# Design review: a minibinder for a Planctomycetia ZP domain-containing protein

## The starting design

The target was a ZP domain-containing protein from Planctomycetia, and the sequence used may be one domain of it.

Target sequence: MIAIQYKYHDAGLVTATSGPRREASLVFKLCPIIYSEPPTVTLRFGGVFNDHSVSRFIASINNDAIGEDAYLARCDTIQIDTKVPSKDGDIFVFVGLDYFGEIQIHCQHLTELKA

Starting 94-residue minibinder: SLSGLSKAEKAVLKENIRGAYMAVVKLVQAIEDGDEEEIAKRKEQILEFIEQYEGLDDPNMKLFIEAMRKVVDGDPAAKATAKESAKALLKKLN

In silico complex, binder last:
Amino acid sequence: MIAIQYKYHDAGLVTATSGPRREASLVFKLCPIIYSEPPTVTLRFGGVFNDHSVSRFIASINNDAIGEDAYLARCDTIQIDTKVPSKDGDIFVFVGLDYFGEIQIHCQHLTELKA
Amino acid sequence: SLSGLSKAEKAVLKENIRGAYMAVVKLVQAIEDGDEEEIAKRKEQILEFIEQYEGLDDPNMKLFIEAMRKVVDGDPAAKATAKESAKALLKKLN
Repeated sequence: MIAIQYKYHDAGLVTATSGPRREASLVFKLCPIIYSEPPTVTLRFGGVFNDHSVSRFIASINNDAIGEDAYLARCDTIQIDTKVPSKDGDIFVFVGLDYFGEIQIHCQHLTELKA
Repeated sequence: SLSGLSKAEKAVLKENIRGAYMAVVKLVQAIEDGDEEEIAKRKEQILEFIEQYEGLDDPNMKLFIEAMRKVVDGDPAAKATAKESAKALLKKLN
């Protein structure tokens, strides 16, 4: 079963960053229809194995998103993929965004931080 | 002009502007990739938007449509103009 606590359907992607040490961070404002006081939630990925692909995906979003009057992107879904065999406790996170598409983030650590 | 649109019409237009701009982004990528099927698909999406909205008398809409035509005609550098004009349109529609 999915271990992340929140539902990301129709959340707004506020920021997306990738770091030089195989790190990535996605910050979402959750959907006000789903949450009456929608929190801002950070998904922090550490030990990212496919860091080049994740960095390209994040760069594409930052280069092509229109900007301040809209979020960078609207999220369709975020799910932990439990069907992929986990060696050494690896985590596979599916991220689906409207228009920008989908990516599977393969990482060692996932942290879900409420603001 | 844009001020003559109802709230519902503005909401539809904002979504259509976002979709058209993203079609431009995907068209430029498809050209770089040589993906002929994707090129044809995205050109059709862009031309459909143009047909629907070219009658609007707004300078930012005219600029947006002209920039998208340039990308369709093989000038991907016009994507930057499409972005800025889409941004200006979305601000006006808020």

The structures and binding outcomes here are predictions, with no measurements behind them.

The binder met the target with helices 1 and 4. On helix 1, Tyr21 and Val25 rested against the target's helical Asp64, and Tyr21 also hydrogen-bonded to its backbone and touched the loop residue Ile66. The binder's Glu15, Met22 and Lys26 engaged the target loop carrying Tyr99 and Phe100, with Glu15 also forming a salt bridge to target Arg74. On helix 4, Lys79 paired with target Asp64, Lys83 hydrogen-bonded to the backbone of target Asn63, and Lys87 and Leu90 lay against target Ile66.

Each variant was made by mutating the running best binder and was compared with it.

## The target's Asn63 backbone and Tyr99–Phe100 loop

The mutation p.Lys83Phe, on helix 4, weakened predicted binding. Lysine had donated a hydrogen bond to the backbone of target Asn63, which a phenyl ring cannot do. The variant had no reliable pose, so blaming that lost bond is an inference.

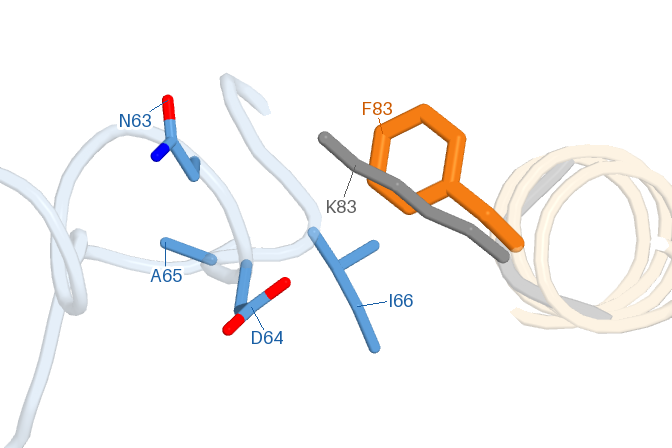
Close-up of p.Lys83Phe laid onto the earlier design's pose near target Asn63 to Ile66, with the old side chain gray, the new one orange and target residues blue. Throughout, dashed lines are the polar contacts of just the one model drawn; the description keeps to bonds found in a majority of the models.

On helix 1, p.Lys26His ranked higher and became the running best. Histidine kept lysine's hydrogen bond to the backbone of target Tyr99. The gains lay elsewhere: binder Glu15 added a backbone hydrogen bond with Tyr99, while binder Arg18 leaned on that residue and formed a salt bridge with target Glu68. The shorter, stiffer donor may have seated the helix better.

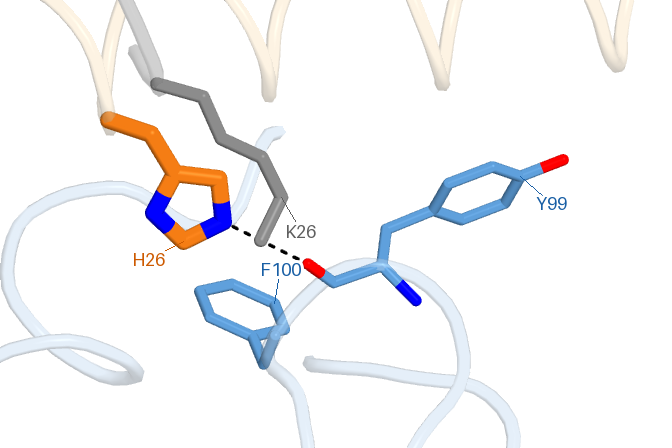
Close-up of p.Lys26His beside target Tyr99 and Phe100.

With p.His26Tyr at the same position, computed binding went down sharply. Histidine's bond to the target's Tyr99 backbone gave way to a complex that could not be placed with confidence. Tyrosine also donates hydrogen bonds, but from the tip of a larger ring that perhaps did not fit this close to the loop.

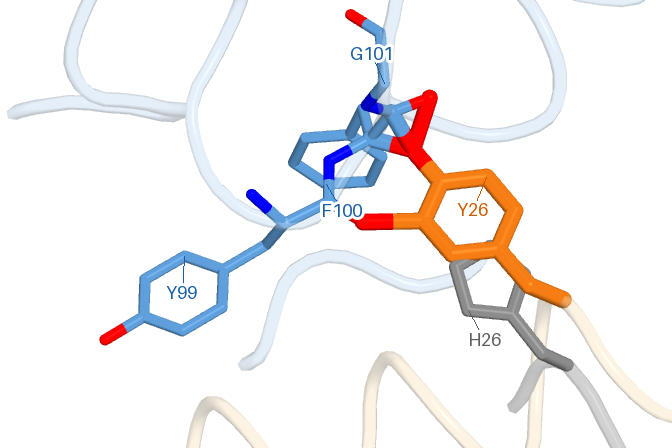
Close-up of p.His26Tyr near target Tyr99, Phe100 and Gly101.

A variant combining p.His26Lys with p.Asn60Asp, on helix 3, scored below the running best. The restored lysine moved the backbone hydrogen bond from target Tyr99 to Phe100 and lay against that residue. Binder Arg18 swapped target Glu68 for Asp69, and Glu15 lost its backbone bond with Tyr99. Binder position 60 made no lasting target contact in either form. The result agreed with the earlier preference for histidine, though the added negative charge may have contributed.

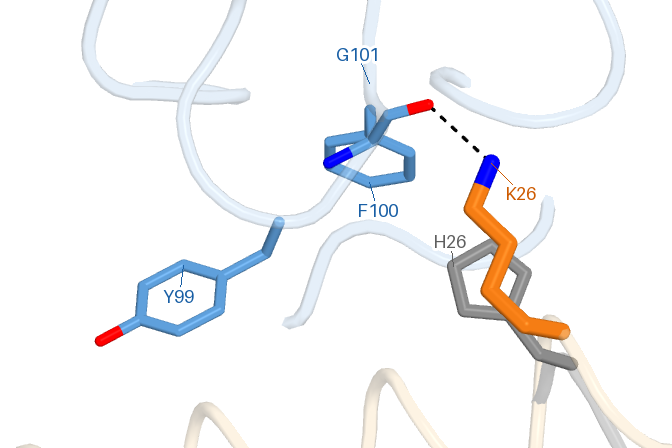
Close-up of p.His26Lys near target Tyr99, Phe100 and Gly101.

Back on helix 4, p.Lys83Tyr made predicted binding much weaker. In the running best, this lysine hydrogen-bonded to the backbone of target Ala65, whereas the tyrosine variant found no dependable pose. Both aromatic replacements had now lost ground, suggesting that this stretch of backbone suited a slender, flexible, charged donor.

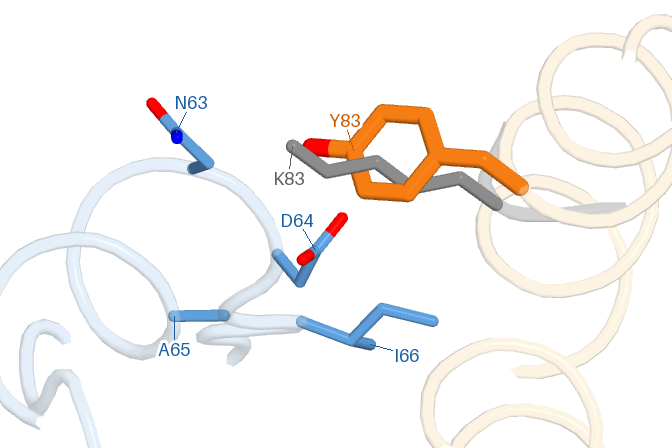
Close-up of p.Lys83Tyr near target Asn63, Asp64, Ala65 and Ile66.

## The surface around the target's Ile66 and Tyr99

The helix 1 mutation p.Met22Tyr raised computed binding and was carried forward. Methionine had touched only target Tyr99 and Phe100. Tyrosine kept both, reached Ala65 and Ile66, and hydrogen-bonded to the Ile66 backbone. A broad ring with a polar tip plausibly suited the site because it could bridge both target loops.

Nearby, binder His26 bonded to the backbone of target Phe100, Gln29 bonded to target Ser60, and Lys83 settled against target Ile66. The design improved even though binder Glu15 lost its salt bridge to Arg74 and its backbone bond with Tyr99.

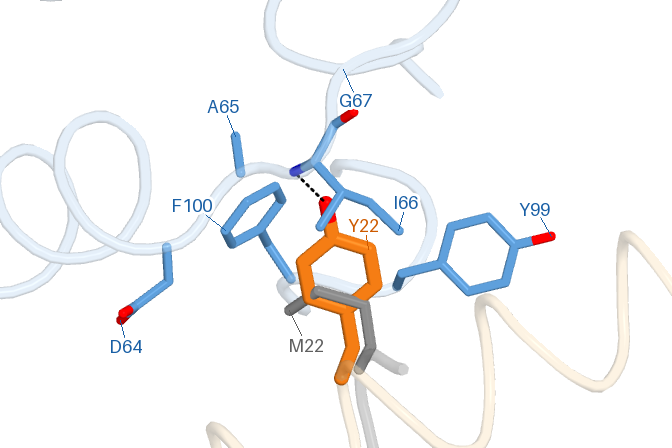
Close-up of p.Met22Tyr among target Ala65, Ile66, Tyr99 and Phe100.

Together, p.Arg18Lys and p.Gly19Tyr on helix 1 scored far above the running best and replaced it. Arginine had hydrogen-bonded to the backbone of target Gly67 and lain along Glu68 and Tyr99. Lysine kept that packing and traded the hydrogen bond for a salt bridge with Glu68. Glycine had only grazed target Tyr99, while the new tyrosine packed against it, and binder Glu15 gave up its remaining hydrogen bond there. Charge pairing, aromatic contact and removal of a helix-destabilizing glycine could all have helped, but neither mutation was tested alone.

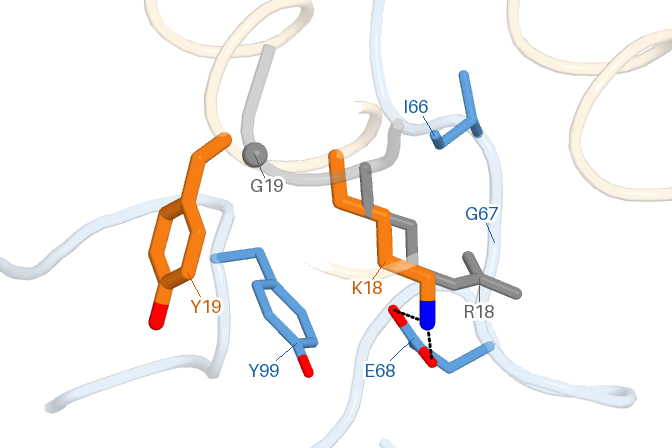
Close-up of p.Arg18Lys and p.Gly19Tyr near target Gly67, Glu68 and Tyr99.

## The target's Arg56–Ile66 stretch and the adjoining loop

Predicted binding was much weaker with p.Tyr21His, in the middle of helix 1. Histidine preserved the hydrogen bond to the backbone of target Asp64 and the contact with Ile66, but no longer packed against Asp64. Binder Tyr22 also lost touch with target Ala65, and His26 shifted its bond from Phe100 to Tyr99. The larger ring apparently supplied a fit that the hydrogen bond alone could not.

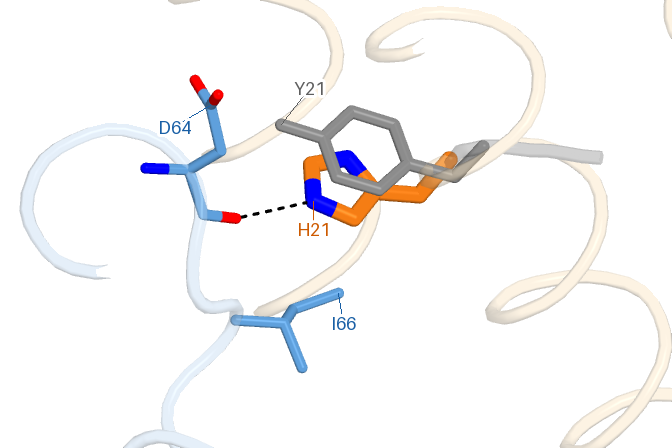
Close-up of p.Tyr21His beside target Asp64 and Ile66.

Further along helix 1, p.Asp33Thr ranked far lower. Aspartate had formed a salt bridge with target Arg56, while the neutral threonine made no persistent contact. Binder Glu15 and Lys83 also lost their packing on target Tyr99 and Ile66, respectively. A few new contacts elsewhere evidently did not make up for the missing charge pair and altered fit.

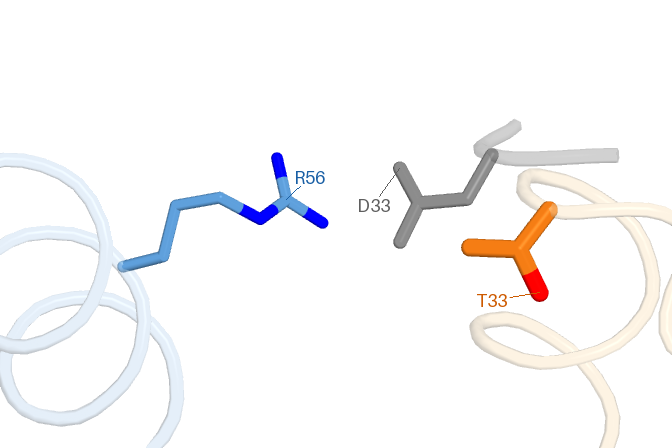
Close-up of p.Asp33Thr near target Arg56.

The variant p.His26Ser brought a steep fall in computed binding. Histidine had reached the backbone of target Phe100, but serine, probably too short, held no steady contact. Binder Glu15 and Tyr19 also came away from target Tyr99, and Tyr22 from Ala65, suggesting that position 26 helped hold helix 1 against the loops.

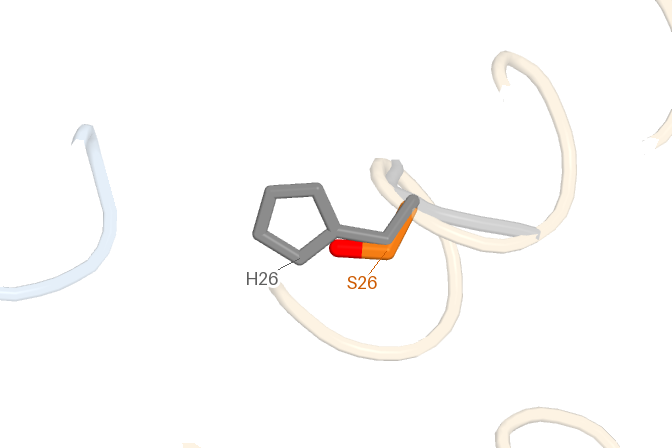
Close-up of p.His26Ser with the old binder laid onto the new pose, where no target residue is close enough to be drawn.

On helix 4, p.Leu90Phe scored far below the running best. Leucine had only brushed target Ile66, whereas phenylalanine packed against it, with no other contact changes. The contacts did not explain the loss: closer hydrophobic packing was no guarantee of a higher rank.

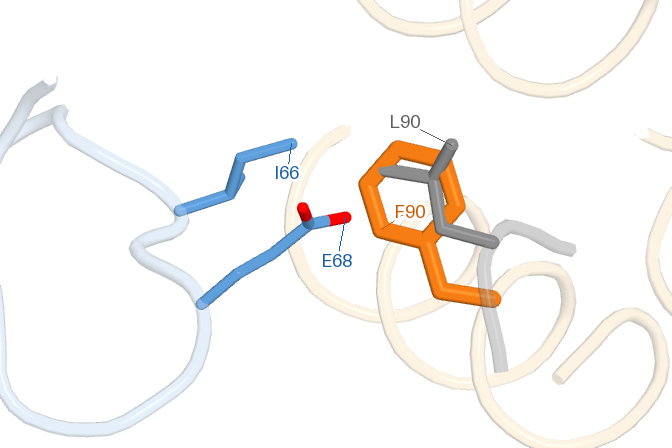
Close-up of p.Leu90Phe near target Ile66 and Glu68.

With p.Val25Gln on helix 1, predicted binding became much weaker. Valine had sat against target Asp64, and the glutamine variant yielded no trustworthy pose. A longer, polar side chain may have been hard to accommodate where the binder approached the target so closely.

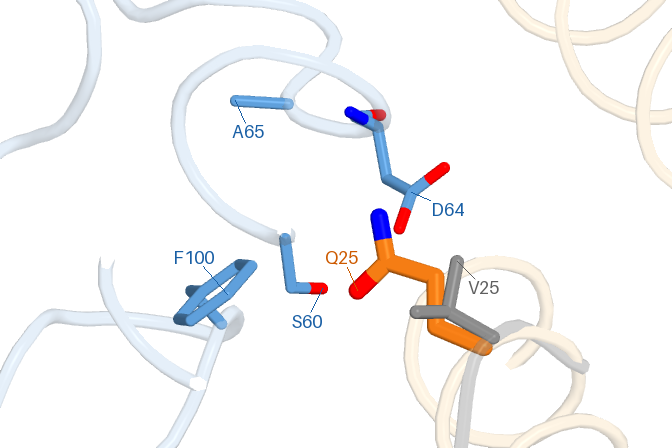
Close-up of p.Val25Gln laid onto the earlier design's pose near target Ser60, Asp64, Ala65 and Phe100.

Pairing p.Val25Pro with p.Lys83Gln also ranked far lower. Proline still lay against target Asp64. Glutamine hydrogen-bonded to Asp64, replacing lysine's bond to the Asn63 backbone and its contact with Ile66. Binder Gln29 lost its bond to target Ser60, and His26 moved its bond from Phe100 to Tyr99. Proline could have distorted helix 1, and glutamine lacked lysine's reach and charge, but their effects could not be separated.

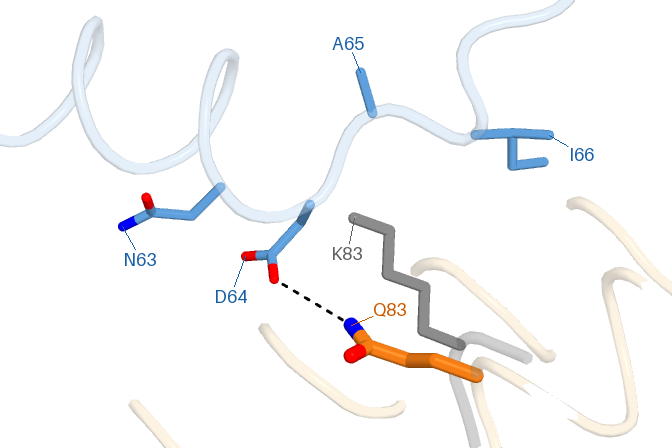
Close-up of p.Lys83Gln near target Asn63, Asp64, Ala65 and Ile66.

Computed binding dropped steeply for p.Tyr21Ser with p.Lys79Asn, on helices 1 and 4. Tyrosine had covered target Asp64 and Ile66 and bonded to the Asp64 backbone, while lysine had paired with the Asp64 carboxylate. No convincing pose emerged with the shorter, neutral replacements. Stripping two partners from Asp64 was a likely cause, though each mutation's share was unknown.

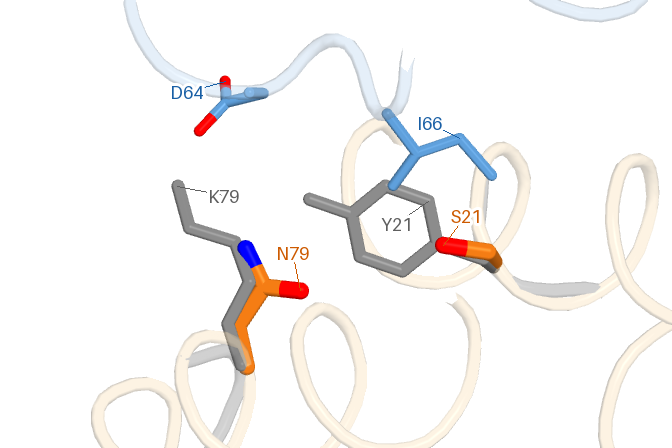
Close-up of p.Tyr21Ser and p.Lys79Asn laid onto the earlier design's pose near target Asp64 and Ile66.

The helix 1 combination of p.His26Leu and p.Glu32Lys scored well below the running best, by a large margin. Leucine could not make histidine's hydrogen bond to the target's Phe100 backbone and merely skimmed Tyr99. Glutamate had formed a salt bridge with target Arg56, whereas lysine, sharing arginine's charge, made no stable contact. Binder Glu15, Lys18 and Tyr19 all lost their packing on Tyr99. Either mutation could have loosened the helix's hold.

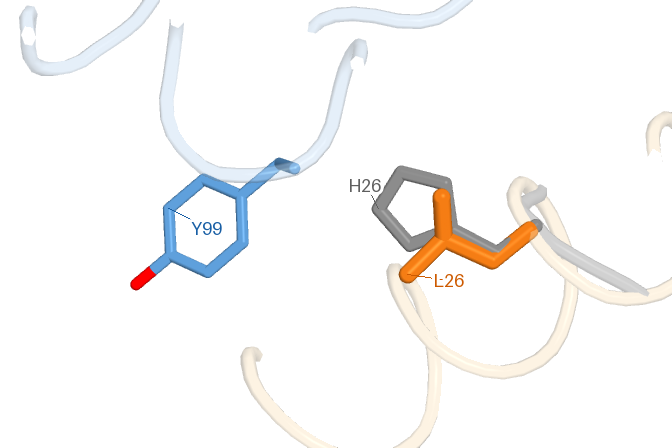
Close-up of p.His26Leu near target Tyr99, with the old binder laid onto the new pose.

For p.Asp33Val, predicted binding was weaker. Aspartate's salt bridge to target Arg56 was reduced to a glancing contact, and binder Glu32 lost its own bridge to that arginine. Both neutral replacements at position 33 thus pointed to a preference for negative charge, although the contacts did not explain why valine cost less than threonine.

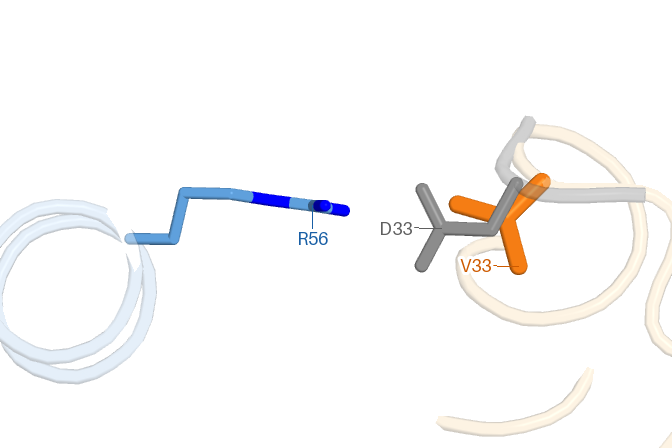
Close-up of p.Asp33Val near target Arg56.

## What the target wants from a binder

The overall best design carried p.Arg18Lys, p.Gly19Tyr, p.Met22Tyr and p.Lys26His, all on helix 1. It ranked far above the start, and its interface was predicted with confidence.

Final sequence: SLSGLSKAEKAVLKENIKYAYYAVVHLVQAIEDGDEEEIAKRKEQILEFIEQYEGLDDPNMKLFIEAMRKVVDGDPAAKATAKESAKALLKKLN

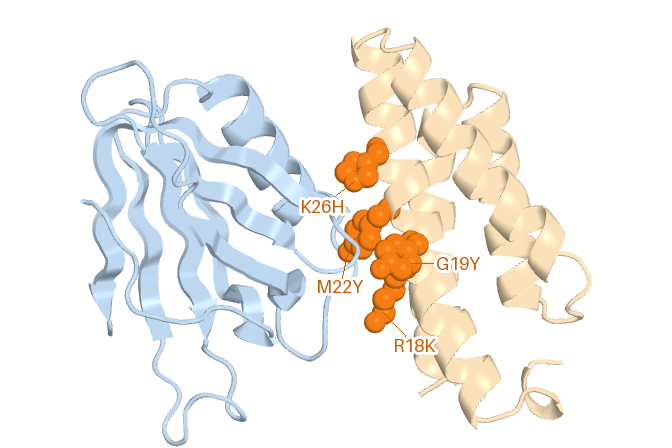
The whole final complex, with the target pale blue, the binder pale orange and side chains that differ from the start as orange spheres.

The predictions favored an aromatic face on binder helix 1: Tyr21 over target Asp64 and Ile66, Tyr22 bridging the two loops, and the compact Val25 against Asp64. At position 26 they favored a medium-sized hydrogen-bond donor for the target's Tyr99–Phe100 backbone, with histidine the best tried. Binder Lys18 and Tyr19, supported only as a pair, engaged target Glu68 and Tyr99.

Complementary charges surrounded this core. Binder Glu32 and Asp33 faced target Arg56, and Lys79 faced Asp64, with the clearest evidence for Asp33. Binder Lys83 supplied a long, flexible donor for the backbone around target Asn63.

The predictions disfavored aromatic rings at binder position 83, phenylalanine at 90, a smaller side chain at 21, glutamine at 25, tyrosine or serine at 26, and neutral residues at 33. Proline at 25, leucine at 26, lysine at 32, asparagine at 79 and glutamine at 83 also warranted caution, though each appeared only in a lower-ranking double mutant.